Client: Which surface of the target, the plasmid stabilization system protein ParE from Treponema, does this nanobody cover?

Target: MNNFKVSYTKKAEADLDRIYDFVANEYHNLNAAVRLLQQLTKAVDDLSFMADSYHHFQEEPYLSEGIRYFSEGKYSVFYKIIDDTAYVIRIVPGAIDLLKALSEIV

Starting nanobody: QVQLQESGGGLVQAGGSLRLSCAASGSIASALLLGWYRQAPGKEREFVAAIRLSGKTDYADSVKGRFTISRDNAKNTVYLQMNSLKPEDTAVYYCAVLLRYSGGPMYWGQGTQVTVSS

Predicted starting complex, target first:
Amino acid sequence: MNNFKVSYTKKAEADLDRIYDFVANEYHNLNAAVRLLQQLTKAVDDLSFMADSYHHFQEEPYLSEGIRYFSEGKYSVFYKIIDDTAYVIRIVPGAIDLLKALSEIV
Amino acid sequence: QVQLQESGGGLVQAGGSLRLSCAASGSIASALLLGWYRQAPGKEREFVAAIRLSGKTDYADSVKGRFTISRDNAKNTVYLQMNSLKPEDTAVYYCAVLLRYSGGPMYWGQGTQVTVSS
């Protein structure tokens, strides 16, 4: 059966830290910040069996580079499969400029 | 897949200090969040402090300025220095870790009792 290893890039880790900061500090809700990290990391961990099931991002050059994505709550998770590993590249709010966020990984 | 064991709890008079330790069976260097929670009798478990992968720390308002979380990755241990203890700090203290892998659950220690007498 095709299972994938899951790995975070440093940029994706920084994205999670920014997401935590926003909820913990802007909304002053540490419990919600922790729960959101749990939700996002659970969704990312599911890539171990879902990585080849999500759509490719349709804008070039990301389409040709094999960038895939899915939504979890208000967030878009971008990743790429290389060999047997799904590499999580960015985790960003759906309301921000997704093309700008992706351009920072190139 | 990480096992956590707290130590350092005990009985202390108000105004005193304790240092809690939490030894992990696996590496904590890549843990997304390491934290301390507490549960007083008849109350829900509440957040106390966390240290993130980035090194940033967060504290509940009730403990800011009195408690300090830290970690020693070489010893695979997280600490909670508790100063100026109050009777309201009496609780079982739990170490917790959120891994960026393994599906999102918090992993919890068994807890250590802290009792602050007036």

Consultant: Mainly a helical face, running from Glu13 to Asp21 and Leu30 to Asp45, plus a strand at Val6 to Tyr8. All structures and binding effects here are computed, not measured. Numbering is sequential along each chain, with no antibody scheme. Each trial is compared with the parent sequence, the best design so far.

Client: In the binder's CDR3, Leu99 has no steady contact and Met106 rests against target Gln38. Does Leu99→Gly + Met106→Arg strengthen binding?

Consultant: No, predicted binding weakens. Arg106 hydrogen-bonds to Gln38, but binder Ser54 and Lys56 lose links to target Asp17 and Asp21, respectively. Glycine may loosen the loop, though either replacement could be responsible.

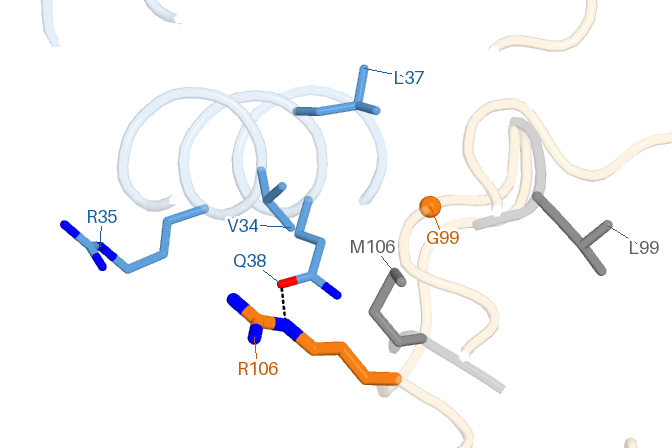
Leu99→Gly + Met106→Arg near target Leu37 and Gln38, with old side chains gray, new ones orange and target residues blue. In every panel, a dashed line is a polar contact in that particular model; only those that persist from model to model count as bonds in the text.

Client: CDR2's Tyr59 only grazes target Leu30. Does Tyr59→His improve the fit?

Consultant: No, modelled binding is essentially unchanged. Histidine is just as peripheral, so the parent sequence stays.

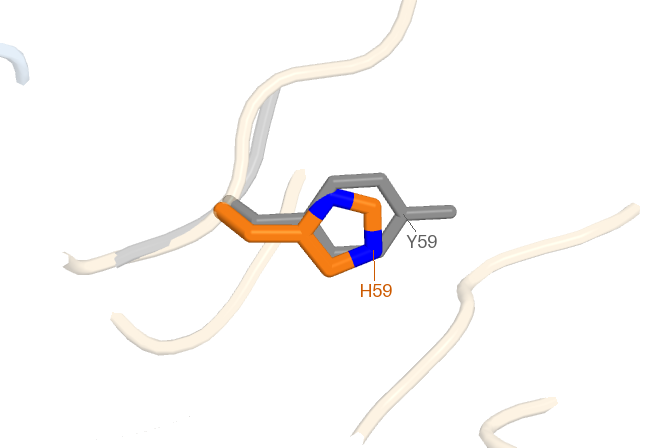
Tyr59→His, with no target residue close enough to draw.

Client: CDR3's Leu98 lies against target Leu37 and Gln38. With Leu98→Lys alone, would binding remain the same?

Consultant: No, it is predicted to fall sharply. No reliable placement emerges, perhaps because burying a charge against Leu37 is costly.

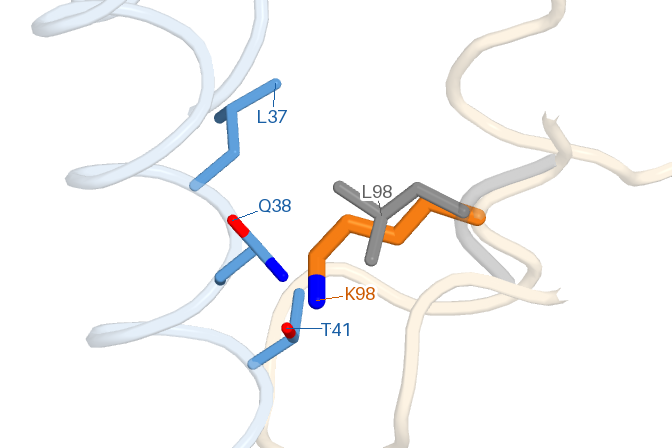
Leu98→Lys, laid onto the earlier pose, with target Leu37, Gln38 and Thr41.

Client: CDR1's Leu32 touches target Leu16 and Leu37. After Leu32→Asn, how well does the nanobody bind?

Consultant: Better, by prediction, so this becomes the parent sequence. Asn32 gives up Leu16, keeps Leu37 and hydrogen-bonds to target Thr41, which binder Leu98 now also touches. The amide probably suits this boundary between hydrophobic and polar surface.

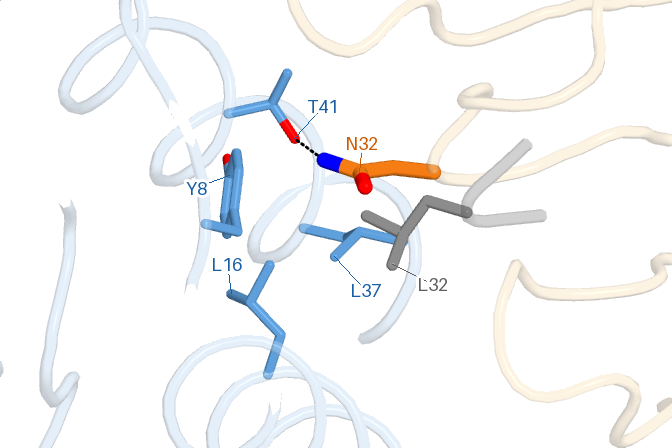
Leu32→Asn among target Tyr8, Leu16, Leu37 and Thr41.

Client: CDR3's Pro105 just brushes target Gln38. Is the Pro105→Lys variant a stronger binder?

Consultant: Yes, it is computed to be stronger and is carried forward. Lysine hardly touches Gln38 either, but the backbones of binder Tyr101 and Ser102 gain hydrogen bonds to target Asp45. Removing proline's constraint may let the loop settle.

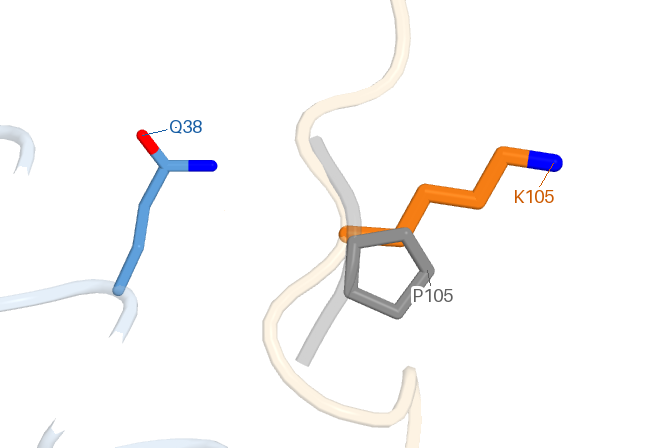
Pro105→Lys beside target Gln38.

Client: Binder Leu98 now contacts target Leu37, Gln38 and Thr41. Should I expect a boost from Leu98→Phe?

Consultant: No, expect a steep decline. The ring reaches target Tyr20 and Val34, the binder shifts, and its Asn32 loses the bond to Thr41. Phenylalanine seems too bulky here.

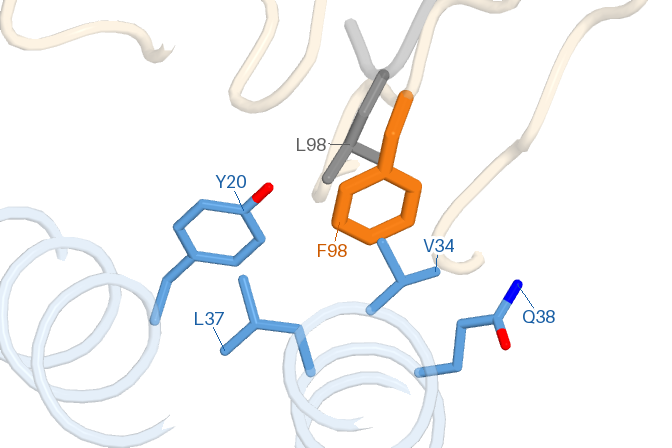
Leu98→Phe with target Tyr20, Val34, Leu37 and Gln38, the old binder laid onto the new pose.

Client: CDR3's Tyr101 touches target Val6 and hydrogen-bonds to its backbone and to Asp45. With binder Leu98 still on Leu37, Gln38 and Thr41, does Leu98→Ile + Tyr101→Lys strengthen binding?

Consultant: No, predicted binding stays about level, and neither is kept. Similar-sized isoleucine preserves all three contacts. Lys101 loses Val6 and only skims Asp45, so the ring looks dispensable, at least in this pairing.

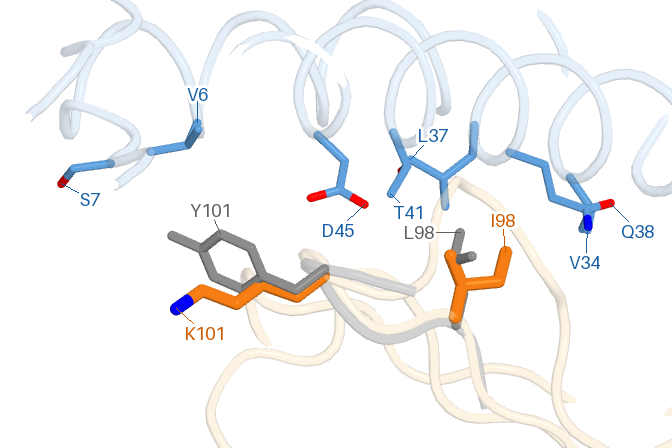
Leu98→Ile + Tyr101→Lys with target Val6, Leu37, Gln38, Thr41 and Asp45.

Client: Does Tyr101→Phe, at that same contact with target Val6 and Asp45, improve complementarity?

Consultant: No, computed binding is about the same. Phenylalanine retains the Val6 contact and its backbone bond to Asp45. The lost hydrogen bond to Val6 apparently contributes little.

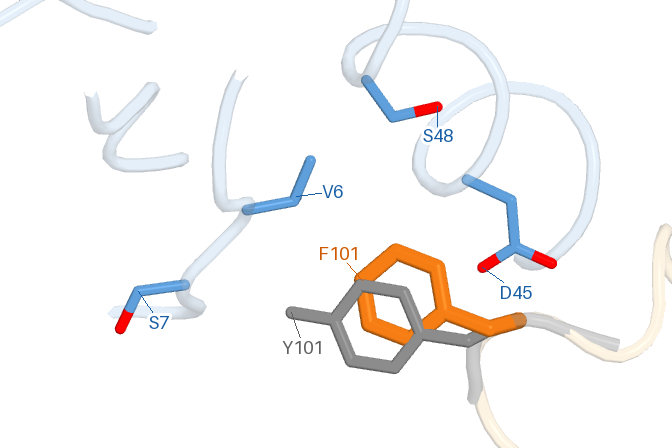
Tyr101→Phe near target Val6, Ser7 and Asp45.

Client: CDR2's Asp58 hydrogen-bonds to target Tyr20, touches Leu30 and sits near the like-charged Asp21. CDR3's Gly104 bonds to target Gln38 through its backbone. With Asp58→Tyr + Gly104→Asn, would binding hold steady?

Consultant: No, it is predicted to drop heavily. Tyr58 bonds to Asp21 and Asn104 to target Thr41, but binder Arg52 and Lys56 lose salt bridges to Asp21 and Asp17, respectively. Added bulk may disturb that network, though the two effects cannot be separated.

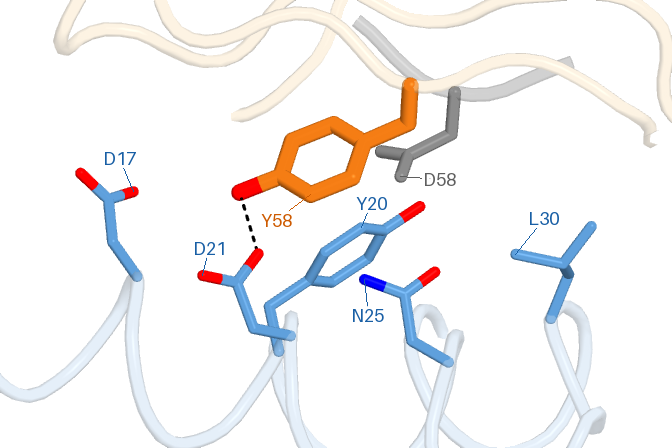
Asp58→Tyr with target Asp17, Tyr20, Asp21 and Leu30.

Client: The backbone of CDR3's Ser102 bonds to target Asp45. How does the nanobody fare after Ser102→Glu?

Consultant: Probably about as well as before, according to the prediction. Glu102 makes scant contact with Asp45, and binder Tyr101 also loses its bond there. The contacts don't explain why this is tolerated.

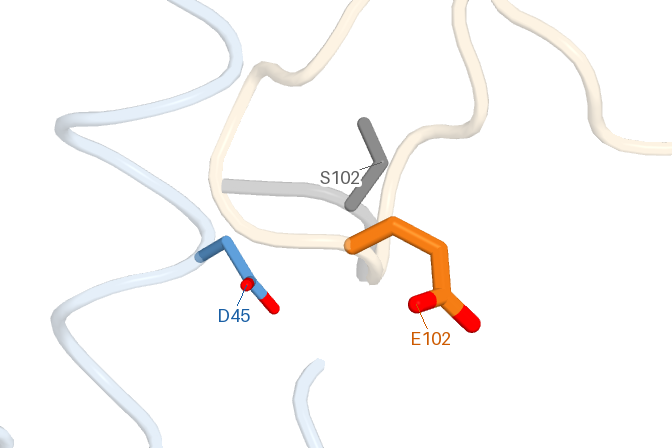
Ser102→Glu beside target Asp45.

Client: CDR2's Arg52 forms salt bridges with target Asp17 and Asp21, bonds to Asp17's backbone and leans on Tyr20. Binder Ser54 also bonds to Asp17. Is Arg52→Asn + Ser54→Asp stronger?

Consultant: No, it is modelled as weaker, in a different pose. Asn52 meets target Tyr20 and Leu30, while Asp54 grazes Asn25. Removing a positive charge and adding a negative one likely suits this acidic patch poorly.

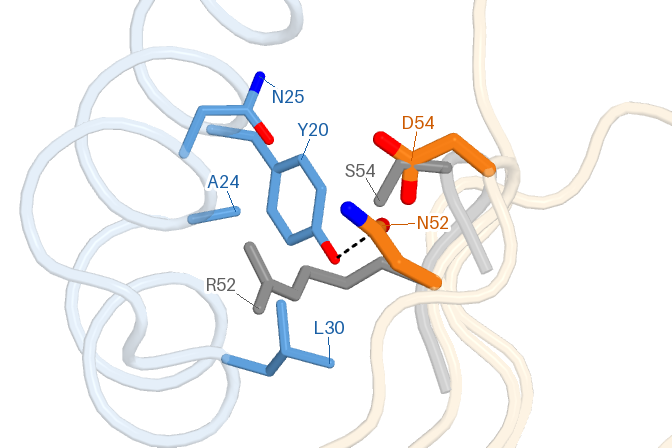
Arg52→Asn + Ser54→Asp with target Tyr20, Asn25 and Leu30, the old binder laid onto the new pose.

Client: CDR2's Lys56 also pairs with target Asp17 and Asp21, while Tyr59 brushes target Leu30. Should I expect Lys56→Ala + Tyr59→Leu to boost binding?

Consultant: No, expect little change. Ala56 forfeits both salt bridges and Leu59 stays marginal, suggesting that the lysine's charge is secondary.

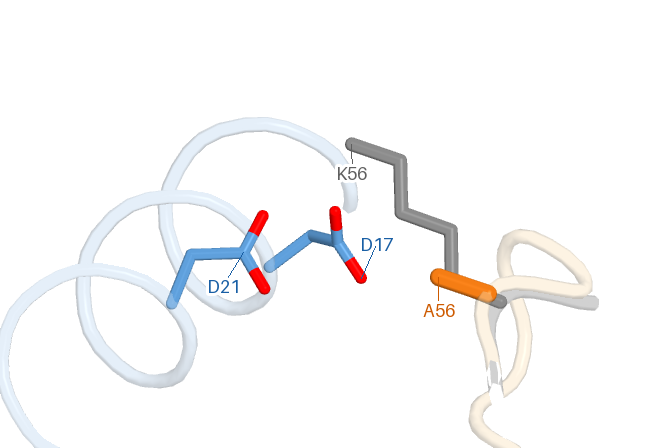
Lys56→Ala near target Asp17 and Asp21.

Client: Does Arg52→His strengthen binding where the binder's arginine spans target Asp17, Tyr20 and Asp21?

Consultant: No, predicted binding is far weaker. Histidine touches Tyr20 and hydrogen-bonds to both aspartates, but the salt bridges vanish. A shorter, mostly neutral side chain seems a poor substitute.

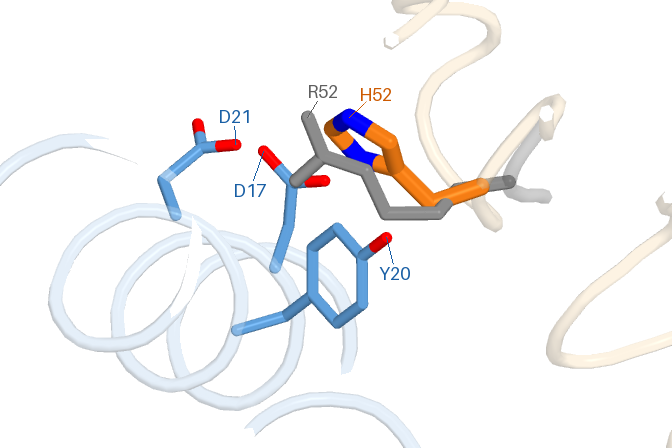
Arg52→His with target Asp17, Tyr20 and Asp21.

Client: CDR2's Leu53 rests on target Glu13, and CDR3's Met106 on target Gln38. Does Leu53→Tyr + Met106→Leu improve the fit?

Consultant: Yes, modelled binding improves, giving a new parent sequence. Both positions keep their partners, and binder Gly104 gains a backbone bond to target Asp45, although Lys56 loses its bridge to Asp17. The fit may be snugger, but neither replacement can be credited alone.

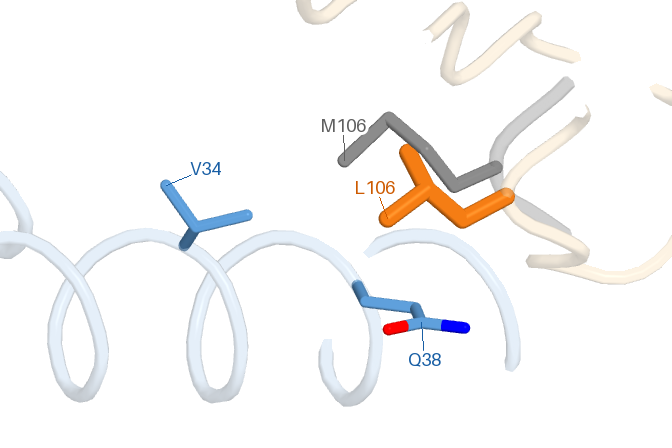
Met106→Leu near target Val34 and Gln38.

Client: The backbone of CDR3's Gly103 bonds to target Asp45, and Leu98 retains Leu37, Gln38 and Thr41. Would Leu98→Phe + Gly103→Tyr leave binding the same?

Consultant: No, a large decrease is predicted, with no dependable pose. Phe98 is already costly by itself, so the tyrosine's share is unknown.

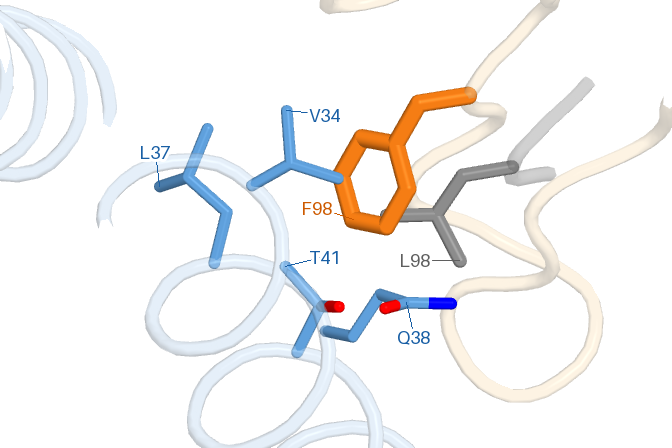
Leu98→Phe with target Val34, Leu37, Gln38 and Thr41.

Client: Binder Gly104 now makes backbone bonds to target Gln38 and Asp45. How well does Gly104→Asp bind?

Consultant: Less well, by prediction. Asp104 touches target Lys42 but loses both bonds. A side chain may distort the turn, and this one brings negative charge near Asp45.

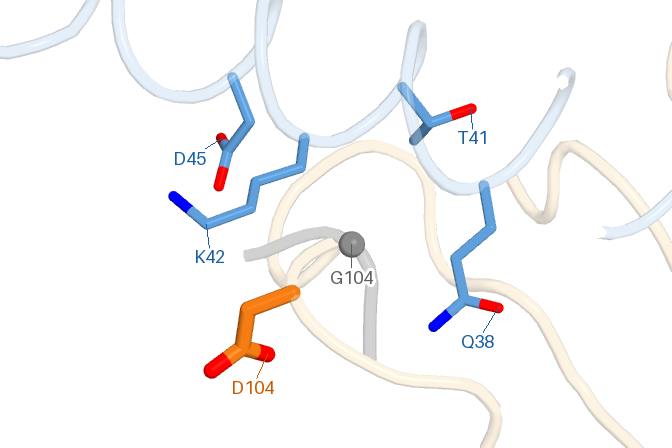
Gly104→Asp among target Gln38, Thr41, Lys42 and Asp45.

Client: Binder Asn32 touches target Leu37 and bonds to Thr41. Is Asn32→Leu a stronger binder?

Consultant: No, it is computed to be weaker. Leucine touches Thr41 but cannot hydrogen-bond to it, and binder Leu98 loses its contact there. That supports a role for the amide.

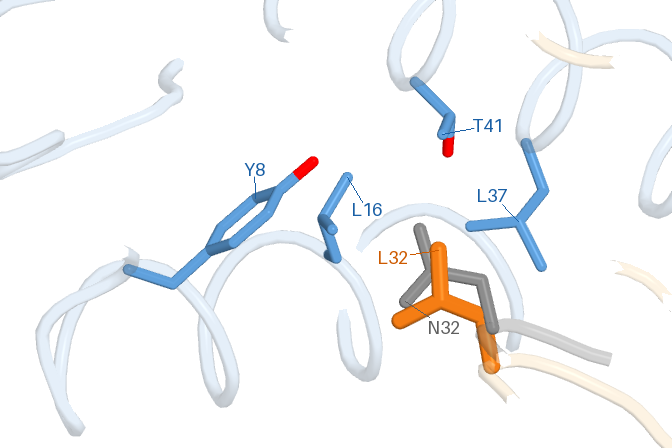
Asn32→Leu with target Tyr8, Leu16, Leu37 and Thr41.

Client: Binder Arg52 still bridges target Asp17 and Asp21 beside Tyr20. Should I expect a boost from Arg52→Lys?

Consultant: No, expect a decline. Lysine touches Asp17 and Tyr20 but keeps only the Asp21 salt bridge. Arginine's broad guanidinium group is probably better at engaging both acids.

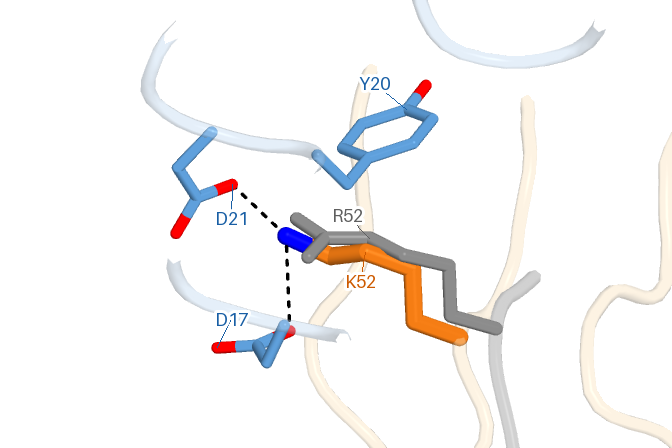
Arg52→Lys with target Asp17, Tyr20 and Asp21.

Client: Which design is best overall?

Consultant: The one carrying Leu32→Asn + Leu53→Tyr + Pro105→Lys + Met106→Leu. It is predicted to bind far better than the start, with a confidently modelled interface.

Final nanobody: QVQLQESGGGLVQAGGSLRLSCAASGSIASANLLGWYRQAPGKEREFVAAIRYSGKTDYADSVKGRFTISRDNAKNTVYLQMNSLKPEDTAVYYCAVLLRYSGGKLYWGQGTQVTVSS

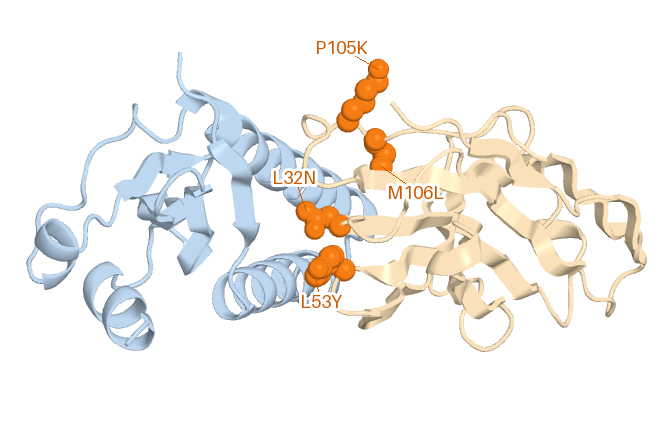
The final complex, with the target pale blue, the binder pale orange and side chains that differ from the start as orange spheres.

Client: What does this target want from a binder?

Consultant: The predictions favor arginine at binder position 52 for target Asp17 and Asp21, a medium-sized aliphatic residue at 98 against Leu37, and asparagine at 32 for Thr41. They also favor a CDR3 backbone that can reach Gln38 and Asp45, with glycine at 104 and lysine over proline at 105. Tyr53 and Leu106 help as a pair, while binder positions 56, 59, 101 and 102 tolerate the replacements tried. The predictions argue against lysine or an aromatic ring at 98, aspartate at 104, and giving up Arg52's double salt bridge, even for new hydrogen bonds.